# Reshaping a Nanobody Interface on a DUF192 Domain Protein

The target is the DUF192 domain-containing protein from Myxococcia.

Target sequence: MKRGRIPCFTLMTALLVLACSNADSEPPPDAWVEIESKRIAVELAETPADQAKGLGYREDLPWNTGMYFTYDRPAFYSFWMKGMRFPIDIVWIRAGRIVDLHRDVPFEPGGNGPTLQPREIIDAVLEVPAGYAAANGWRIGNRVRLDRPNEASNPTH

Starting nanobody, numbered sequentially along the chain: QVQLVESGGGLVQAGGSLRLSCAASGSISNIINMGWYRQAPGKERELVAAISNRTRTYYADSVKGRFTISRDNAKNTVYLQMNSLKPEDTAVYYCNFQEGPEDSVGGYPEDYWGKGTPVTVSS

Predicted starting complex, target first:
């Protein structure tokens, strides 16, 4: 019976215990979006790189979460499902109101999937789990409010 | 290098008409949006009209019913027909083209701007 190595290997888990004390925290959301009294946590896609990637290559998007895209000026922005691994709803926004909705947008494994374009110019987009817009009764004309957490002003710009 | 060249601006009396055009020099393969912006002295640049590659159109409320945007994809050219011109339409007019994500590294749009063509509408 040779047991002397197992207890020594258990002592190396002291490093693991210190790492585990920090492993379960999820980062806070970048912001919140409110539509018809439903408030969801969002990541912001404000840079061209974040906007191009979107939710691509993610394993899932938790219920009650989303990604919020902002643009400097209104246009007919095209979205694609490149690198997506799950279906989504796309909410097209102009001046704080829903102007178009694409529900249950499919993805194509290993491909680009469909390319989508709103019927009106938009300045923001909200992506949420497929079925989320229907579950909350969201419609064209609903007000959309972006609620940023209190940011220390970034004086460098 | 892609360059946009506007033409058709000038001086016109109120109630008159002008037709602006803007052509791309160089190779652009997937133009999603073509648009016209304007900037009057002391004001911010504003979107006047836009047309998508799916022929969807937008007009600012101030020009709706008077202006018509169209595009010729074979020539990479956008037009703005401006009818029933008013003194408040006086501005420098700029064209803008947005190239789609399929043609861009990283999938974000590339912007191209013209140098502007002045339009003056006299009372």
């Amino acid at each position: 019976m040779k047991r002397g190595r197992i207890p020594c290997f258990t002592l190396m888990t002291a490093l693991l215990v210190l790492a585990c004390s920090n492993a379960d925290s999820e980062p806070p959301p970048d912001a919140w979006v409110e539509i018809e009294s439903k408030r969801i946590a969002v990541e912001l896609a404000e840079t061209p790189a974040d906007q191009a990637k979107g939710l691509g290559y993610r394993e899932d998007l938790p219920w009650n979460t989303g990604m919020y895209f902002t643009y400097d000026r209104p246009a007919f922005y095209s979205f694609w499902m490149k690198g997506m691994r799950f279906p989504i709803d796309i909410v097209w926004i102009r001046a704080g109101r829903i102007v178009d909705l694409h529900r249950d947008v499919p993805f194509e494994p290993g491909g680009n999937g469909p390319t989508l374009q709103p019927r009106e110019i938009i300045d923001a987009v909200l992506e949420v789990p497929a079925g989320y817009a229907a579950a909350n009764g969201w419609r064209i004309g609903n007000r959309v409010r972006l609620d940023r957490p209190n940011e220390a002003s970034n004086p460098t710009h | 290098q892609v360059q946009l060249v506007e033409s058709g601006g000038g001086l016109v009396q109120a109630g008159g008409s002008l037709r602006l055009s803007c052509a791309a020099s160089g190779s652009i393969s997937n133009i999603i949006n073509m648009g016209w912006y304007r900037q009057a002295p002391g004001k911010e640049r504003e979107l006047v009209a836009a047309i998508s590659n799916r022929t969807r159109t937008y007009y600012a409320d101030s020009v709706k019913g008077r202006f018509t945007i169209s595009r010729d994809n074979a020539k990479n050219t956008v037009y703005l027909q401006m009818n029933s011109l008013k003194p408040e339409d006086t501005a420098v007019y700029y064209c803008n083209f947005q190239e789609g994500p399929e043609d861009s590294v990283g999938g974000y749009p590339e912007d191209y701007w013209g140098k502007g063509t002045p339009v003056t509408v006299s009372s």

All structures here are computed models, and whether a substitution helps, harms or leaves binding unchanged is likewise a computed judgement, not a measurement.

## CDR2 at position 56

The first design makes one substitution in CDR2, R56Y. It is predicted to improve binding, and it becomes the baseline, the best design so far, against which the next is compared. In the starting model, the binder's Arg56 lies against the target's Phe76, Pro118 and Arg119 and hydrogen-bonds to the backbone of Pro118. Tyr56 keeps all three packing contacts but loses that hydrogen bond. A likely reason for the gain is that an aromatic ring suits Phe76 and Pro118, while removing a positive charge from beside Arg119.

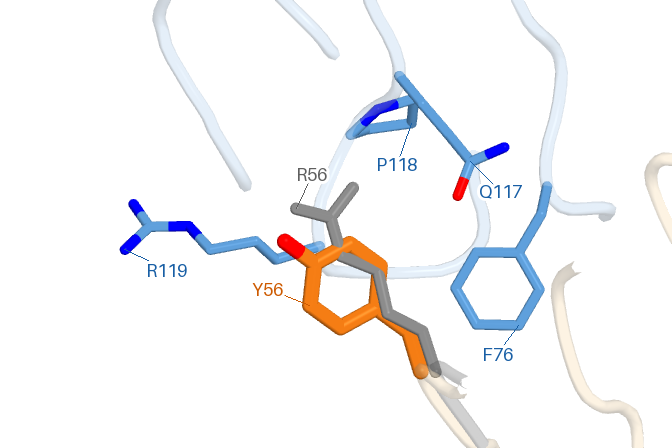
R56Y, with the old side chain in gray, the new one in orange and the target's Phe76, Gln117, Pro118 and Arg119 in blue. These views use one predicted model apiece and draw its polar contacts as dashes; the text follows the consensus of the predictions, so the two can differ.

The same position changes again with Y56V. By the model, this design is far less likely to bind, so Tyr56 stays in the baseline. Val56 still touches Phe76 but no longer reaches Pro118 or Arg119, and the binder's Ser52 loses its hydrogen bond to Gln117. New contacts appear elsewhere, including a salt bridge from the binder's Asp103 to Lys82, yet they do not compensate. Valine is probably too small to replace the ring.

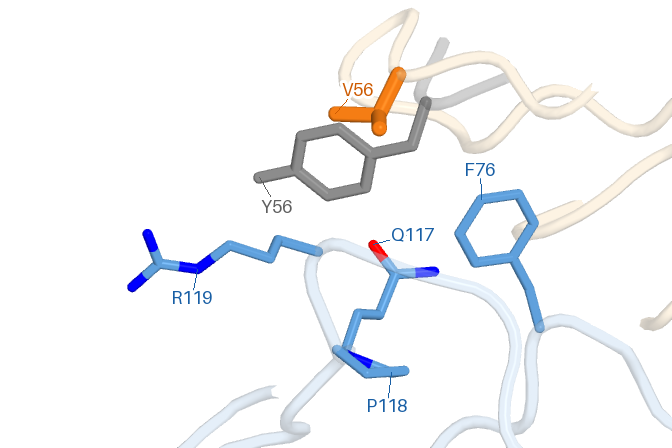
Y56V beside the target's Phe76, Gln117, Pro118 and Arg119.

## CDR1 facing the 76–78 loop

I32V trims a side chain in CDR1. The modelled interaction is about as strong as before, and the baseline is kept. Ile32 packs on the target's Ser78, and Val32 does the same. Both side chains are nonpolar and similar in size, which plausibly explains the small effect.

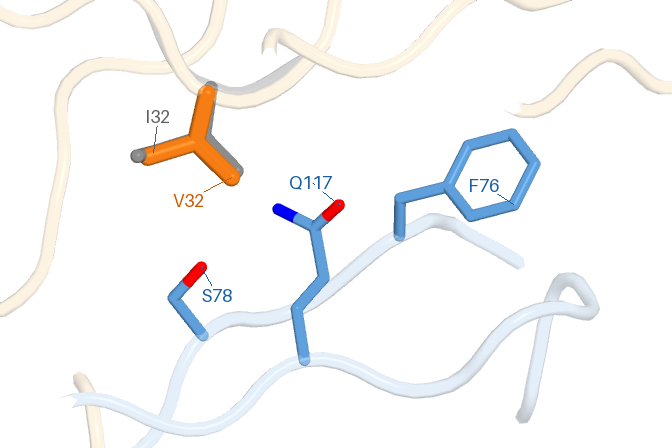
I32V near the target's Phe76, Ser78 and Gln117.

The next design combines N33Y in CDR1, Y58P in CDR2 and G106S in CDR3. The modelled interface deteriorates badly, and none of the three is carried forward. In the baseline, Asn33 packs on Phe76 and hydrogen-bonds to its backbone, Tyr58 packs on Phe76, Arg94 and Ile121, and Gly106 pairs backbone to backbone with Ala52. The new residues cannot be placed reliably in the model, so the contacts neither explain the loss nor show which substitution is to blame.

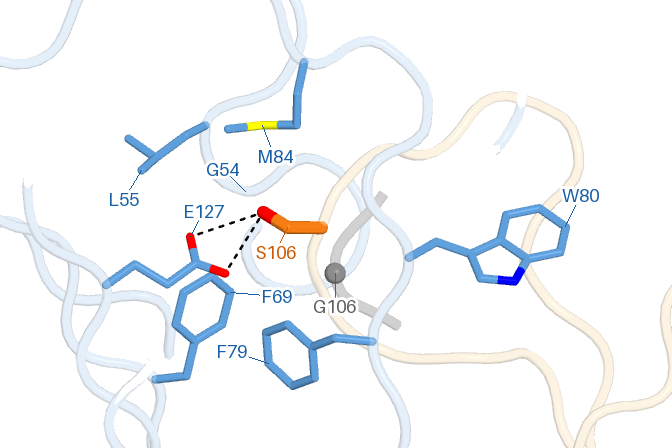
G106S, with the target's Leu55, Phe69, Phe79, Trp80 and Met84 among the residues drawn.

## CDR3 and its CDR2 neighbor, position 58

P101T, G106E and D111W all fall in CDR3. Together they are predicted to weaken binding greatly, and the baseline does not change. Asp111 had formed a salt bridge with the target's Arg73; Trp111 packs on Ala75 and Tyr77 instead. Glu106 loses the backbone pairing with Ala52 and lies against Phe69 and Phe79, while residue 101 makes only slight contact with Trp80 before and after. The whole binder also shifts. Losing the charge pair with Arg73 may contribute, but the three effects cannot be separated.

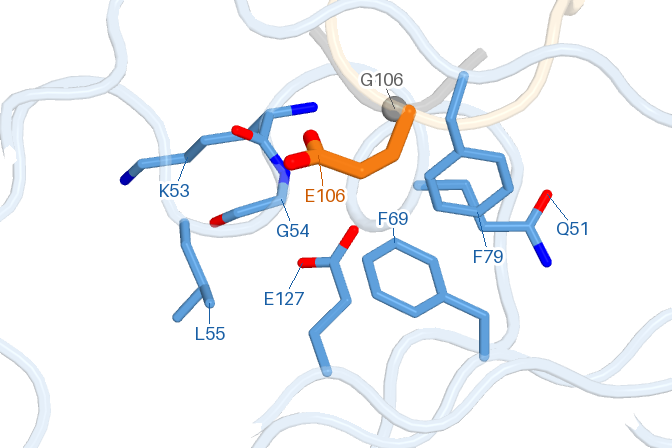
G106E near the target's Gln51, Leu55, Phe69, Phe79 and Glu127.

Y58Q returns to CDR2 as a single substitution. It is predicted to impair binding, and Tyr58 remains. Gln58 still packs on Phe76 and Ile121 and adds a hydrogen bond to the backbone of Ile121, but it gives up Tyr58's contact with Arg94. The new hydrogen bond apparently does not repay the loss of an aromatic side chain.

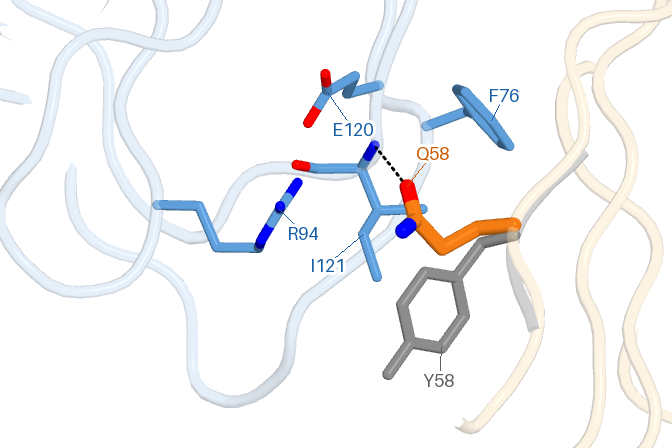
Y58Q beside the target's Phe76, Arg94, Glu120 and Ile121.

In CDR3, P101Y and E102Y are made together. The modelled interaction gets stronger, and both tyrosines enter the baseline. Pro101 and Glu102 had made only slight contact with Trp80. Now Tyr101 packs on Ser78, Trp80 and Thr115, while Tyr102 packs on Gln51, Tyr71, Tyr77 and Phe79, hydrogen-bonds to Gln51, and pairs through its backbone with Ser78 and Trp80. Some older contacts disappear, among them those of Tyr108 with Pro48 and Pro109 with Tyr77. Two aromatic side chains probably suit this largely aromatic surface, though their shares of the gain are unknown.

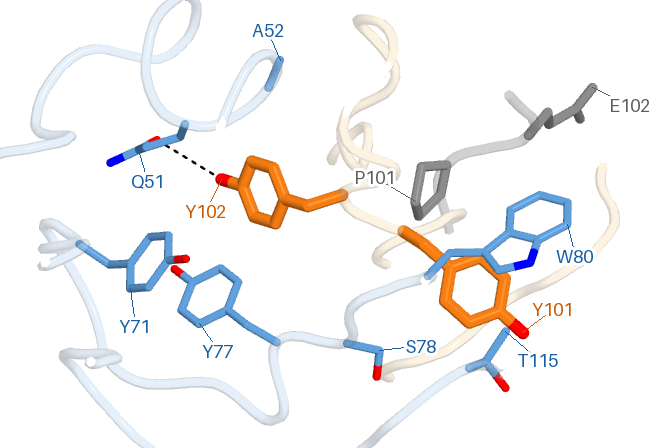
P101Y and E102Y, with the old binder laid onto the new pose, near the target's Gln51, Tyr71, Tyr77, Ser78, Trp80 and Thr115.

Y58V is next paired with D103N in CDR3. This design is much less likely to bind, by the model, and the baseline stands. Tyr58 now packs on Ile121 alone, and Val58 actually touches Phe76, Glu120 and Ile121. Asn103 trades packing on Trp80 for packing on Phe79 and hydrogen bonds to Glu127 and the backbone of Leu55. Tyr102, however, loses its hydrogen bond to Gln51. With more contacts gained than lost, the contacts do not account for so large a drop.

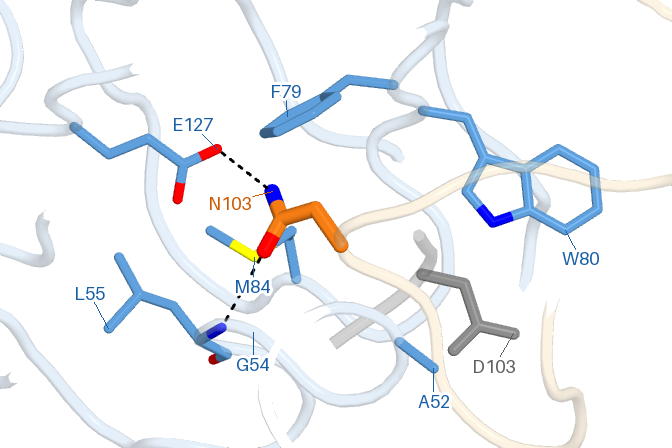
D103N, with the old binder laid onto the new pose, near the target's Leu55, Phe79, Trp80 and Glu127.

Y58E tests position 58 alone. The modelled interaction becomes far weaker, and tyrosine is retained. Glu58 packs on Phe76 and Ile121 and forms a salt bridge with Arg94, but its negative charge also sits close to the target's Glu120. Elsewhere, Tyr102 loses its hydrogen bond to Gln51 and Val105 its packing on Tyr57. Repulsion from Glu120 is a plausible part of the cost.

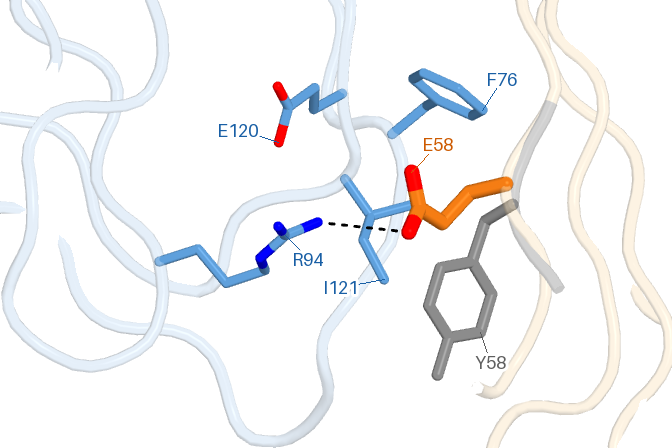
Y58E between the target's Arg94 and Glu120, with Phe76 and Ile121.

## The middle of CDR3

Y56F in CDR2 joins D103Y and S104A in CDR3. The combination is predicted to weaken binding, so the baseline is unchanged. Phe56 keeps every packing contact of Tyr56. Tyr103 stays on Trp80 and adds Lys82, while Ala104 still packs on Met84 but exchanges its backbone pairing with Ala52 for pairings with Leu55 and Trp80. Phe56 and Tyr103 both lack a polar or charged group that the baseline has, which may matter, but the contacts give no clear cause.

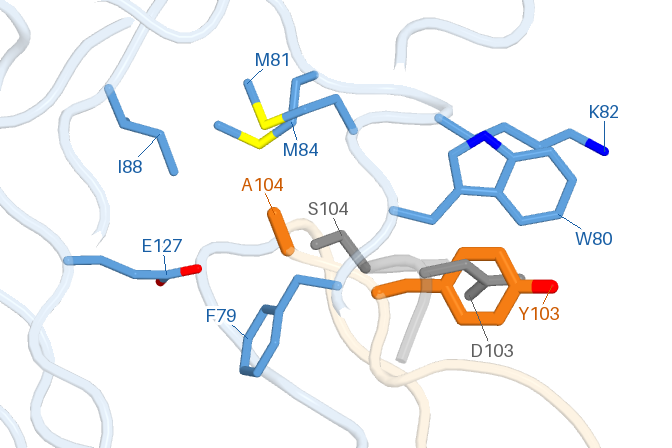
D103Y and S104A, with the target's Phe79, Trp80, Lys82 and Met84 among the residues drawn.

I32V is tried again, now beside the two new tyrosines. Predicted binding is again essentially unchanged, and Ile32 stays. Either side chain makes only marginal contact with Phe76, Ser78 and Gln117, so there is little for the substitution to disturb.

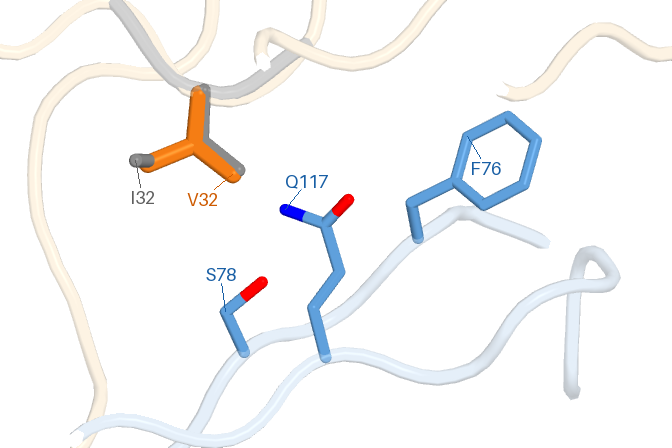
I32V near the target's Phe76, Ser78 and Gln117 in the newer baseline.

V105L enlarges a nonpolar side chain in CDR3. The modelled interface neither improves nor deteriorates appreciably, and Val105 is kept. Leu105 holds the packing on Tyr57 and Lys82 and adds Gly83, while Asp103 loses its contact with Trp80. The swap of one nonpolar residue for another is mild, in keeping with the result.

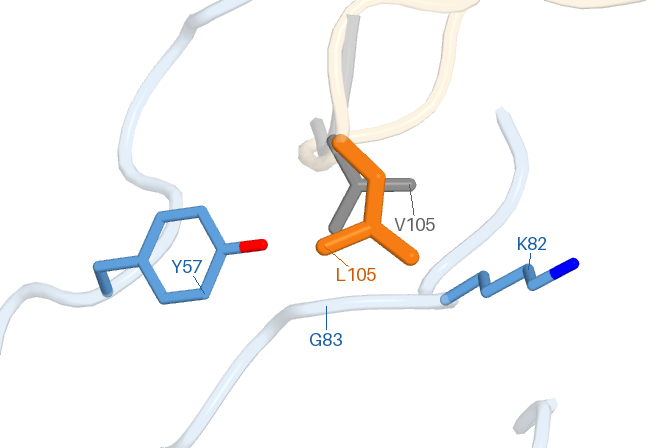
V105L beside the target's Tyr57, Lys82 and Gly83.

N33Q in CDR1 is combined with S104G and Y108H in CDR3. The modelled interface improves, and all three substitutions join the baseline. Gln33 retains the packing on Phe76 and the hydrogen bond to its backbone, and adds Ala75. Gly104 gives up packing on Met84, and its backbone pairs with Lys82 instead of Ala52. His108 remains on Ala52. The longer reach of Gln33 may help, but no single substitution can be credited.

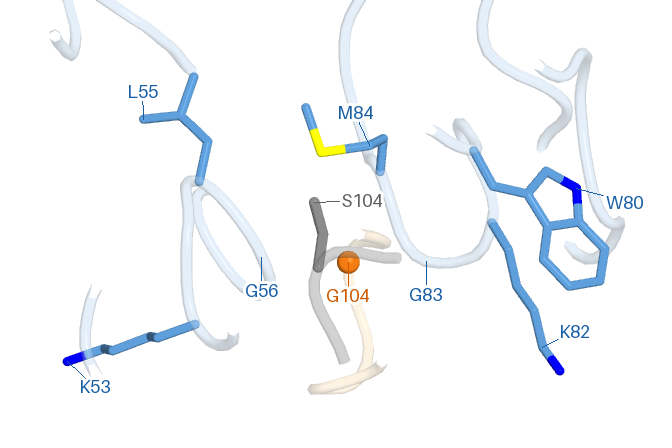
S104G near the target's Leu55, Trp80, Lys82, Gly83 and Met84.

## CDR2 at position 54

R54Y in CDR2 is paired with D103Q in CDR3. The design is less likely to bind, by the model, and the baseline holds. Arg54 had hydrogen-bonded to both the side chain and the backbone of Thr115 and packed on Gln117; Tyr54 loses only the backbone bond. Gln103 leaves Trp80 for Phe69 and Phe79, and Tyr102 loses its packing on Gln51 and Phe79. Reduced polar contact at 54 may contribute, alongside the disturbance in CDR3.

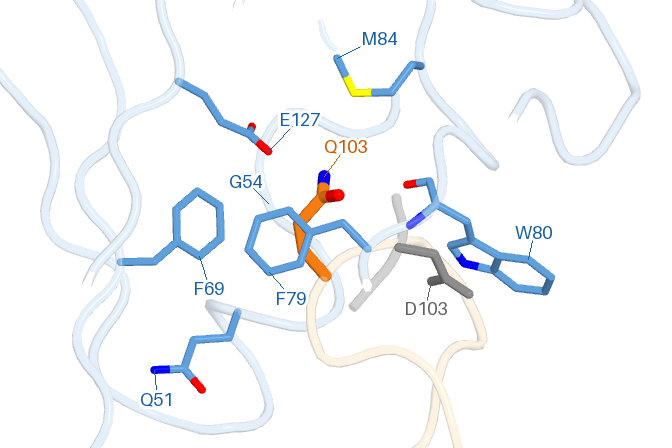
D103Q, with the old binder laid onto the new pose, near the target's Gln51, Phe69, Phe79, Trp80 and Met84.

R54Q and Y56Q alter two CDR2 positions at once. They are predicted to impair binding severely, and neither is kept. Gln54 makes only marginal contact with Gln117 and loses both hydrogen bonds to Thr115. Gln56 stays on Phe76 and Arg119 but leaves Pro118, and Asn53 loses its hydrogen bond to Gln117. Glutamine offers neither arginine's charge nor tyrosine's ring, a plausible double loss.

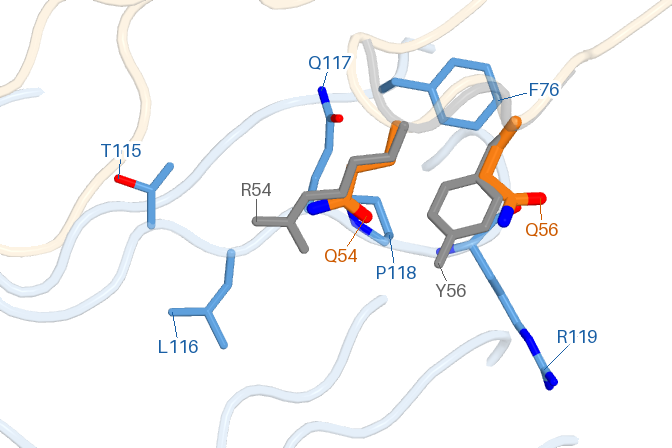
R54Q and Y56Q near the target's Phe76, Thr115, Gln117, Pro118 and Arg119.

R54N is combined with Y58V, both in CDR2. Predicted binding weakens greatly, and the baseline is again retained. Asn54 loses Arg54's contacts with Thr115 and keeps only a hydrogen bond from its own backbone to Gln117. Val58 packs on Phe76 as well as Ile121. The shorter, uncharged side chain at 54 probably hurts, but the loss of the ring at 58 may do so too.

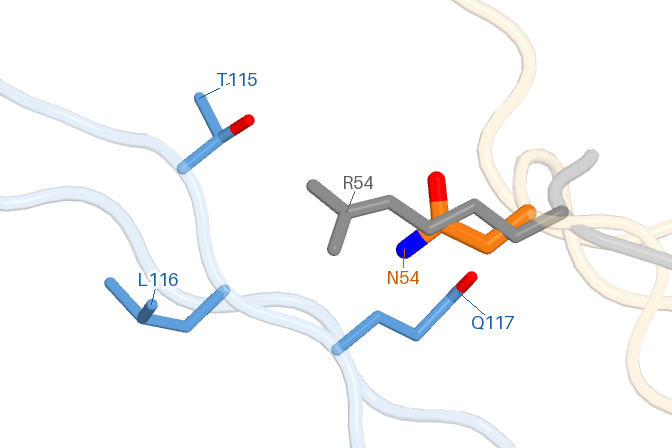
R54N beside the target's Thr115, Leu116 and Gln117.

## The resulting complex

The best design overall carries R56Y, P101Y, E102Y, N33Q, S104G and Y108H, and is predicted to bind far better than the starting nanobody.

Final design: QVQLVESGGGLVQAGGSLRLSCAASGSISNIIQMGWYRQAPGKERELVAAISNRTYTYYADSVKGRFTISRDNAKNTVYLQMNSLKPEDTAVYYCNFQEGYYDGVGGHPEDYWGKGTPVTVSS

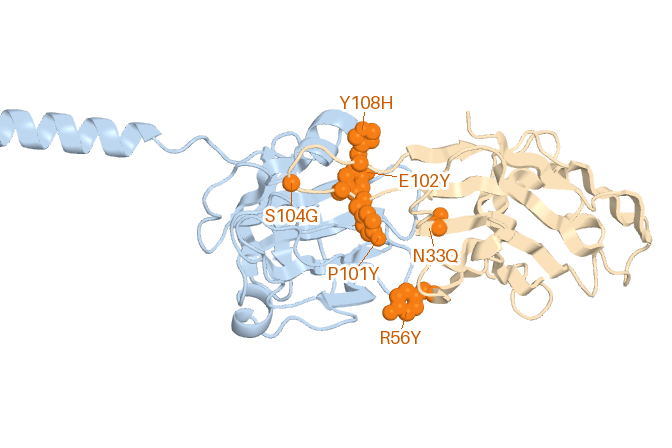
The whole final complex, with the target in pale blue, the binder in pale orange and the side chains that differ from the start as orange spheres.

## What this target wants from a binder

The predictions favor aromatic side chains where the binder meets the target's nonpolar and aromatic surface. Tyrosine at 56 suits Phe76 and Pro118: valine alone is much worse, and phenylalanine and glutamine appear only in weaker combinations. Tyrosine is also favored at 58, near Ile121. Glutamine and glutamate each lose on their own there, the latter despite a salt bridge, so a negative charge near Glu120 is best avoided. Tyrosines at 101 and 102 are favored as a pair.

Polar and charged contacts matter at the edges. Arginine at 54, which reaches Thr115 and Gln117, is preferred to tyrosine, glutamine or asparagine, though each of these was tried alongside another substitution. Asp111, paired with Arg73, seems worth keeping, as do Asp103 and Gly106, but their replacements too were tested only in combination. Glutamine at 33 and glycine at 104 belong to a favorable trio with His108, without separate proof for any of them. Positions 32 and 105 tolerate a modest change between nonpolar residues.

The broader lesson is that a new contact does not guarantee a gain. Several weaker designs add hydrogen bonds, salt bridges or packing, yet lose a well-suited side chain or disturb its neighbors.